# Designing a minibinder for a DUF4286 family protein

The target is a DUF4286 family protein from Tannerellaceae.

Target sequence: MLVFYTTFHLSHRKYEEGLAYLRTVYIPAATRSGQLRSPRLQRVVHEVEGAEGVSLSVQFGVSDEKTLQAWMCDEGAALHQELVARFGHEMAGFSTVLEELDLI

Starting binder sequence: MKRKFWFWVWVAERDGGKWKVRYFRVEAEASSLEEAPEKFRRFLEWYIKHGEEVSEEELREELERILNQ

Backbone model:
Amino acid sequence: MLVFYTTFHLSHRKYEEGLAYLRTVYIPAATRSGQLRSPRLQRVVHEVEGAEGVSLSVQFGVSDEKTLQAWMCDEGAALHQELVARFGHEMAGFSTVLEELDLI
Amino acid sequence: MKRKFWFWVWVAERDGGKWKVRYFRVEAEASSLEEAPEKFRRFLEWYIKHGEEVSEEELREELERILNQ
């Protein structure tokens, strides 16, 4: 099982709107096809001193890199474009892929 | 053994008065996943503070600087 991990960094001015958009638009749309599953959303609690933004993390489970790449090249690209079109330079992010390990 | 980690950094870029997403695929050797996310969050904070006037060359330079710390 892989985890698609994305951190969104939002200006304080756009934080509430951005959080609402992630909850009601981005996450539902990202999981609609079933390729990405089990969404999780967190807020980074300890920001850099004097930070003008807030970080939110979103994770999705995905079966393999082929499935993730397909989603990124199609649905993901469209969703990220919509985010940027709405928030401009007041939102940016980074993504990576993690392997979920057993706790045994 | 040294591992390579793949990151996609995405920012807004102006294109004819509209915002268009720009991806930077970044390959990094990280001894700890904890360090990598914090470094990227610092880069994003820098980006938010500098706004629309950041050139692509400045973005790449700052990203490389942070990853090599």

Every structure and outcome here is a model's prediction about the interface, and none has been measured in a lab.

Variant 1. Y47M replaces a tyrosine on the binder's first helix that rests against the target's His89 and Ala92. Due to this swap, the predicted interaction is severely undermined. The model can no longer place the binder with confidence, which suggests that a flexible methionine is a poor substitute for the flat ring. The starting design remains the baseline.

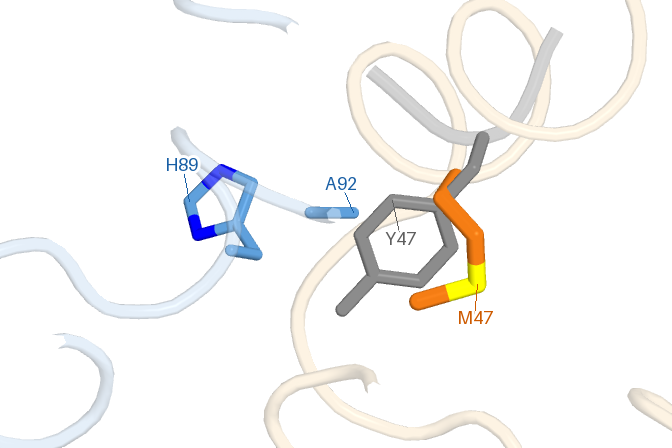
Y47M beside target His89 and Ala92, with the old side chain in gray, the new one in orange and target residues in blue. In every panel, a dashed line is a polar contact in that particular model; the text follows the consensus of the predictions, so the two can differ.

Variant 2. R41A shortens an arginine on the same helix that touches target Thr7 and Val44. Per the model, it probably impairs recognition of the target badly. Ala41 makes no lasting contact, and binder Ile48 loses touch with target Ser11. The long arginine may help seat the whole helix, and it stays.

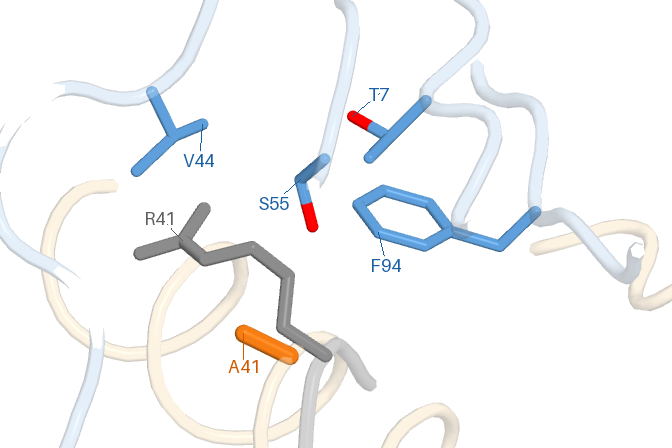
R41A with target Thr7, Val44, Ser55 and Phe94.

Variant 3. W10K changes a tryptophan on the binder's first strand that nestles among target Thr6, Phe8, Val84, Met91, Ala92 and Gly93, with a backbone hydrogen bond to Gly93. From what the model says, the swap likely diminishes binding sharply. No reliable arrangement of the complex emerges, plausibly because a slim, charged lysine suits this largely nonpolar pocket poorly.

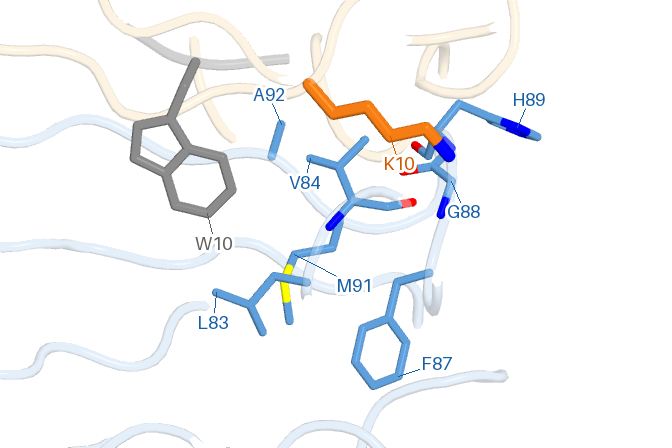
W10K laid onto the baseline's pose, near target Val84, Met91 and Ala92.

Variant 4. Y23S removes a ring on the binder's second strand that leans on target His80 and hydrogen-bonds to it. With this swap, the predicted interaction is essentially undisturbed. Ser23 has no consistent contact with the target, so the tyrosine's hold on His80 looks dispensable. With nothing gained, the baseline stands.

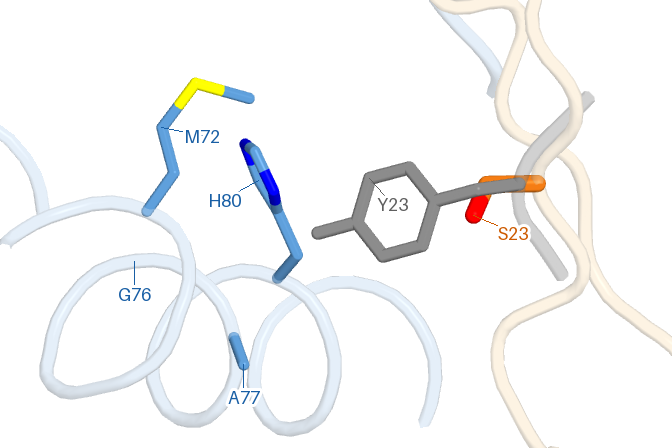
Y23S with target Met72, Gly76, Ala77 and His80.

Variant 5. W19F alters a second-strand tryptophan that covers target Val84, Gly88 and His89, while its backbone bonds to target Gln81. Per the model, the swap probably leaves recognition intact. Phe19 keeps all of these but His89, and binder Arg41 slips off target Thr7. A smaller ring appears sufficient, though it is not adopted.

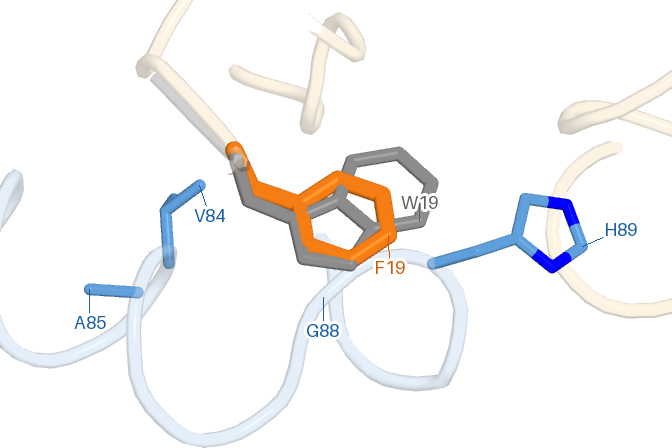
W19F with target Val84, Ala85, Gly88 and His89.

Variant 6. E45N replaces a helix glutamate that touches target Ala51 and Glu52 and hydrogen-bonds to target His9 and the backbone of Glu52 and Gly53. The model says it likely has no real effect on binding. Asn45 keeps the His9 and Glu52 bonds, trades Gly53 for target Gly50, and reaches target Val48, as does binder Arg42. Hydrogen bonding may make the negative charge unnecessary. The baseline keeps Glu45.

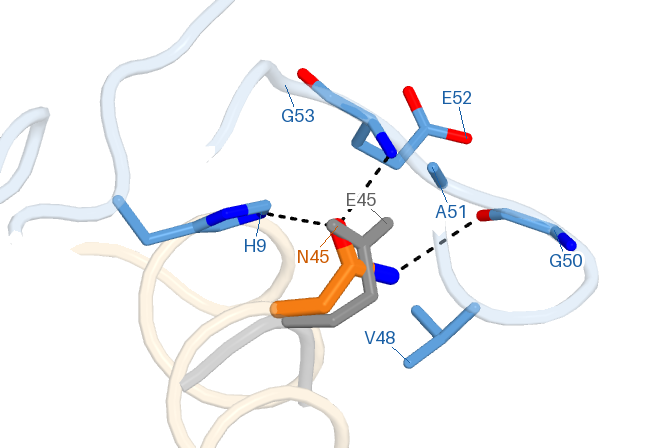
E45N with target His9, Val48 and Gly50 through Gly53.

Variant 7. W10Q puts glutamine in place of the binder tryptophan lodged among target Phe8, Val84, Met91 and their neighbors. Due to this swap, the modelled interaction is undermined. Gln10 retains the backbone bond to target Gly93 and touches target His80, but loses most of the pocket contacts, while binder Arg41 leaves target Thr7. Together with the lysine result, this points to a need for nonpolar bulk.

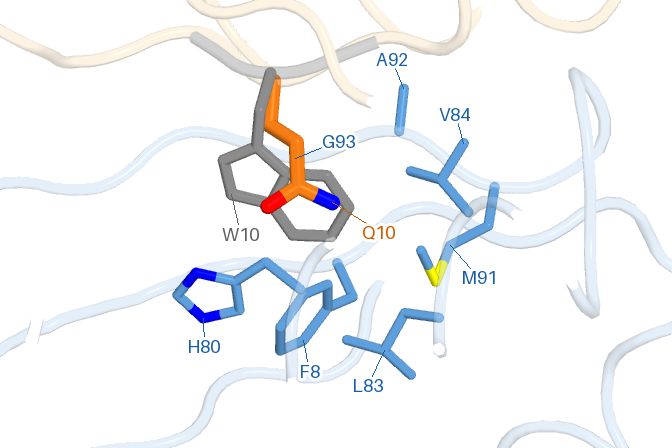
W10Q with target Phe8, His80, Val84, Met91 and Gly93.

Variant 8. Y47L exchanges the helix tyrosine lying against target His89 and Ala92 for leucine. Per the model, this probably impairs recognition severely. As with methionine, the binder's placement becomes uncertain. Being hydrophobic is apparently not enough here, and the tyrosine's shape or hydroxyl may be what counts.

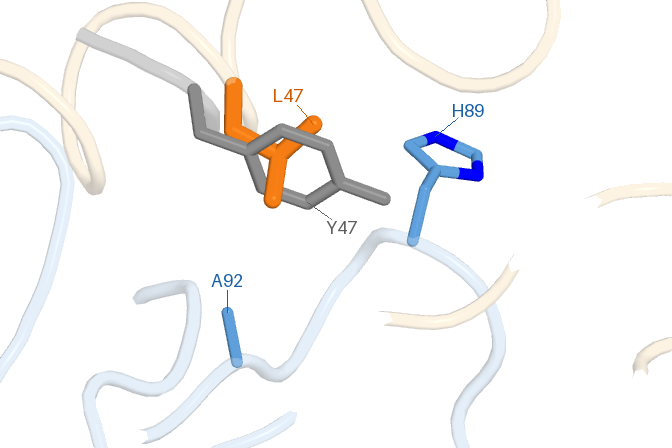
Y47L with target His89 and Ala92.

Variant 9. V21S changes a second-strand valine that contacts His80, Gln81 and Val84 on a target helix. From what the model says, it likely diminishes binding. Ser21 preserves a backbone bond to Gln81 but packs only against Val84. Elsewhere, binder Trp10 gains target Phe94 and binder Arg41 loses target Thr7. A small, polar serine probably covers the helix surface less well than valine's branched carbons.

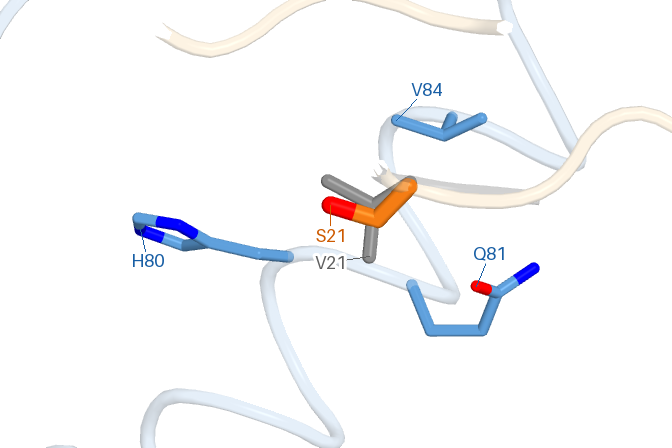
V21S with target His80, Gln81 and Val84.

Variant 10. Y23F takes the hydroxyl off the binder tyrosine that touches and hydrogen-bonds to target His80. After this swap, the computed interaction is about the same. Phe23 still leans on His80 without the bond, and binder Trp10 picks up target Phe94. As with serine, the hydrogen bond seems to matter little. Tyr23 stays.

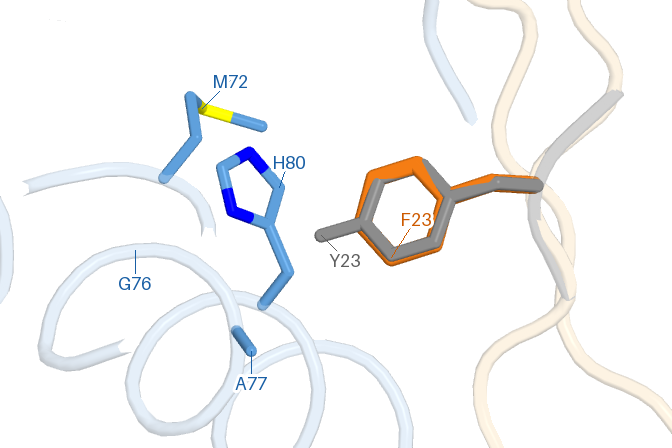
Y23F with target Met72, Gly76, Ala77 and His80.

Variant 11. Y47H puts a smaller, more polar ring where the binder's tyrosine meets target His89 and Ala92. Per the model, it probably impairs recognition. His47 holds His89 but loses Ala92, and other contacts shift: binder Trp19 leaves target Val84 and binder Arg41 leaves target Thr7 and Val44, while binder Val11, Glu45 and Ile48 gain contacts. The setback is milder than with methionine or leucine, suggesting that a flat ring does part of tyrosine's job.

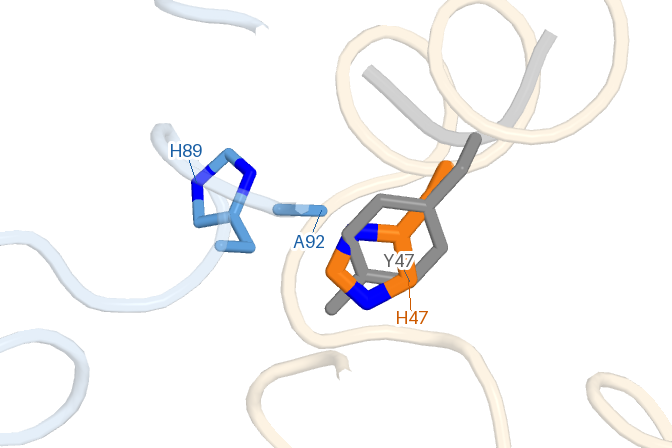
Y47H with target His89 and Ala92.

Variant 12. P37M replaces a proline in the binder's first helix that sits against target Phe94. From what the model says, it likely enhances binding. Met37 keeps Phe94 and extends to target Tyr5, while binder Arg41 moves from target Thr7 to Phe94. The long, pliable side chain probably fits well against these aromatic rings on the target's strands. This variant becomes the baseline.

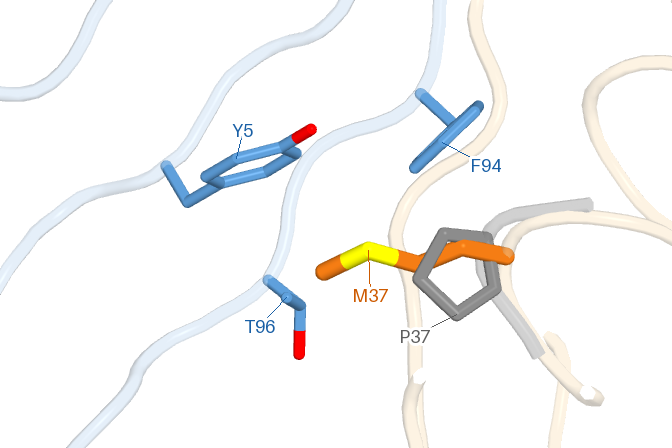
P37M with target Tyr5, Phe94 and Thr96.

Variant 13. W19I, made with Met37 in place, removes the binder ring spanning target Val84, Gly88 and His89. The swap leaves the predicted interaction largely undisturbed. Ile19 retains just the Val84 contact and the backbone bond to target Gln81. Phenylalanine kept these too, so they may be all this position needs to supply. The swap is not carried forward.

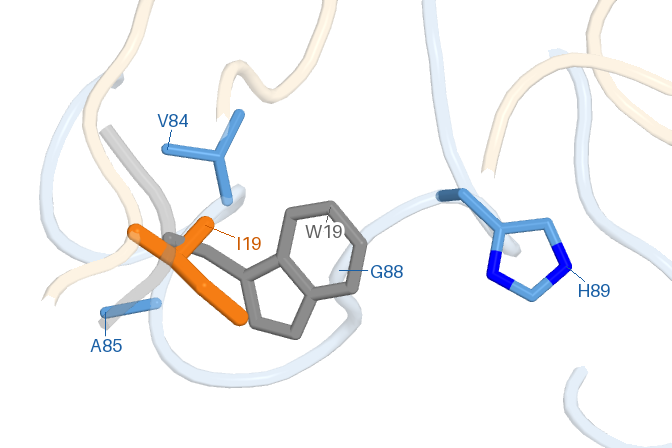
W19I with target Val84, Ala85, Gly88 and His89.

Variant 14. F40L changes a helix phenylalanine that presses against target Phe94. Per the model, it probably enhances recognition of the target. Leu40 touches the same residue, so the contacts alone do not explain the gain, though the smaller side chain may fit more comfortably. The baseline now carries P37M+F40L.

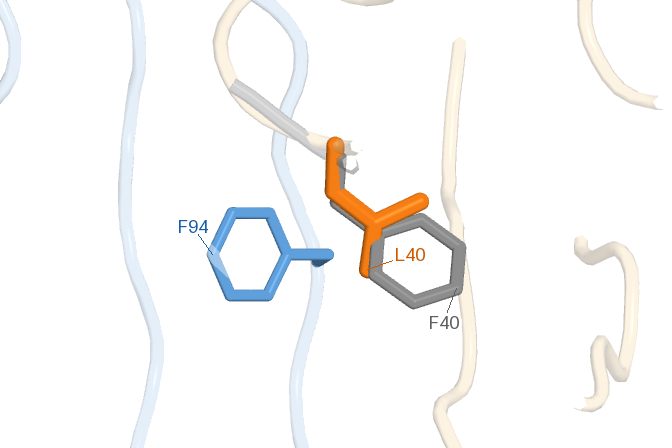
F40L with target Phe94.

Variant 15. W8L replaces a first-strand tryptophan whose backbone pairs with that of target Ser95. From what the model says, it likely has no appreciable effect on binding. Leu8 maintains the hydrogen bond, and binder Val11 gains contact with target Ala92. This position seems to work mainly through its backbone. The baseline keeps Trp8.

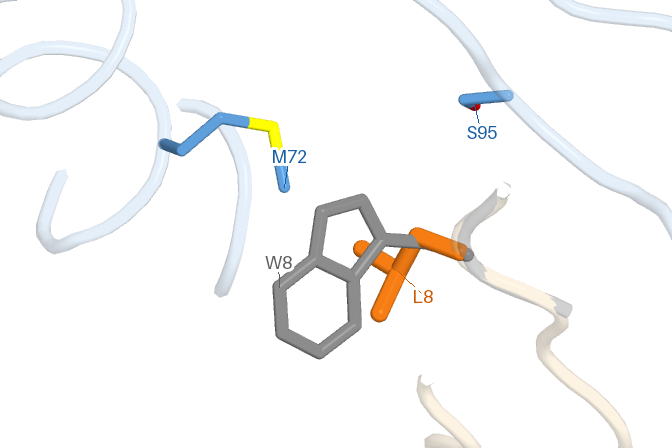
W8L with target Met72 and Ser95.

Variant 16. I48L moves the branch point of a helix side chain that touches target His9, Ser11 and Glu90. With this swap, the modelled interaction is much as before. Leu48 has the same partners, while binder Glu45 adds packing against His9 and binder Arg41 leaves target Phe94. Either isomer appears to fill the space, and Ile48 stays.

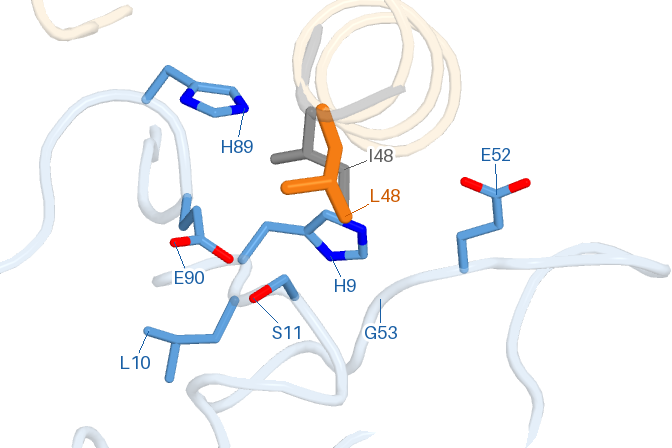
I48L with target His9, Ser11, Glu90 and their neighbors.

Variant 17. F7W enlarges a first-strand ring that lies on target Phe94 and Thr96. Per the model, it probably impairs recognition greatly. Trp7 still touches both residues, so the contacts offer no clear cause. The bulkier ring may crowd the place where the binder's strand meets the target's. Phe7 is retained.

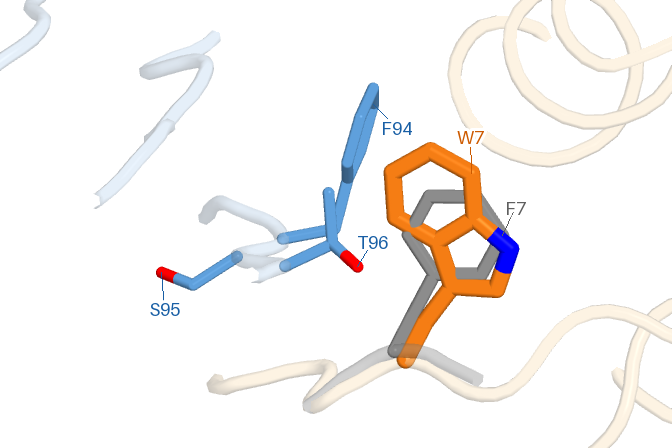
F7W with target Phe94, Ser95 and Thr96.

Variant 18. R14E reverses the charge of a first-strand residue that has no persistent contact with the target. From what the model says, it likely makes little difference to binding. Glu14 also stays clear, while binder Ile48 gains target Met91 and binder Arg41 loses target Phe94. The position is probably too remote for its charge to matter, and the baseline is unchanged.

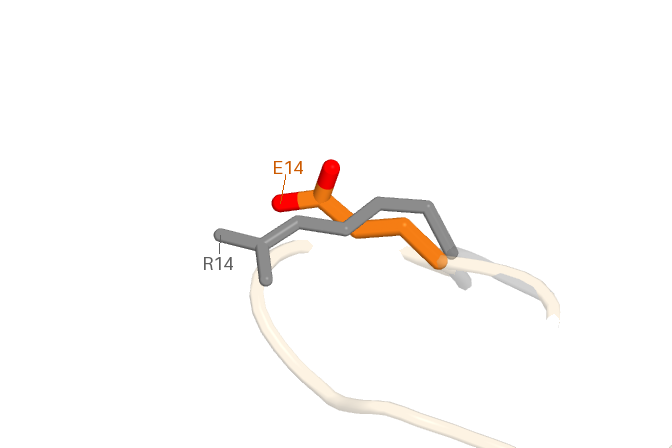
R14E, with no target residue close enough to be drawn.

The best design overall is P37M+F40L. It is predicted to be far better than the starting binder, and the model is confident in its interface.

Final binder sequence: MKRKFWFWVWVAERDGGKWKVRYFRVEAEASSLEEAMEKLRRFLEWYIKHGEEVSEEELREELERILNQ

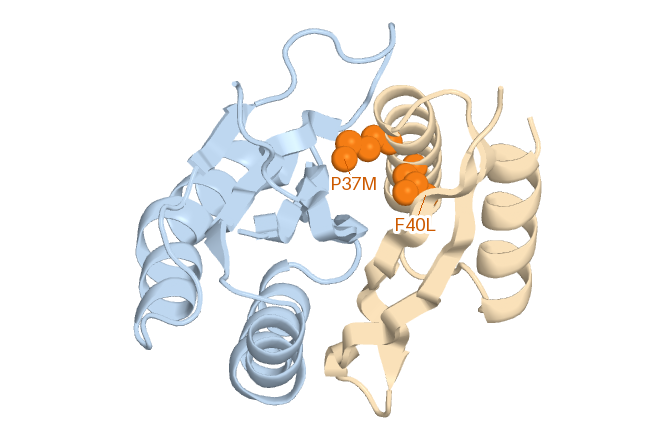
The final complex, with the target in pale blue, the binder in pale orange and the P37M+F40L side chains as orange spheres.

What does this target want from a binder? The predictions favor a strand that hydrogen-bonds through its backbone to target Gly93, Ser95 and Thr96, with binder Trp10 filling the pocket by target Phe8 and Met91. On the next strand, they favor nonpolar Val21 against the target helix. Along the binder's helix, they favor Tyr47 against target His89 and Ala92, methionine at 37 reaching target Tyr5 and Phe94, and leucine at 40 beside that same Phe94. Binder Arg41 is strongly preferred to alanine, although its shifting contacts leave the reason unclear.

The predictions are more relaxed elsewhere on the binder, accepting leucine at 8 or 48, glutamate at 14, smaller hydrophobic residues at 19, serine or phenylalanine at 23, and asparagine at 45. They argue against lysine or glutamine at 10, serine at 21, tryptophan at 7, and every tested replacement for Tyr47, especially those without a ring.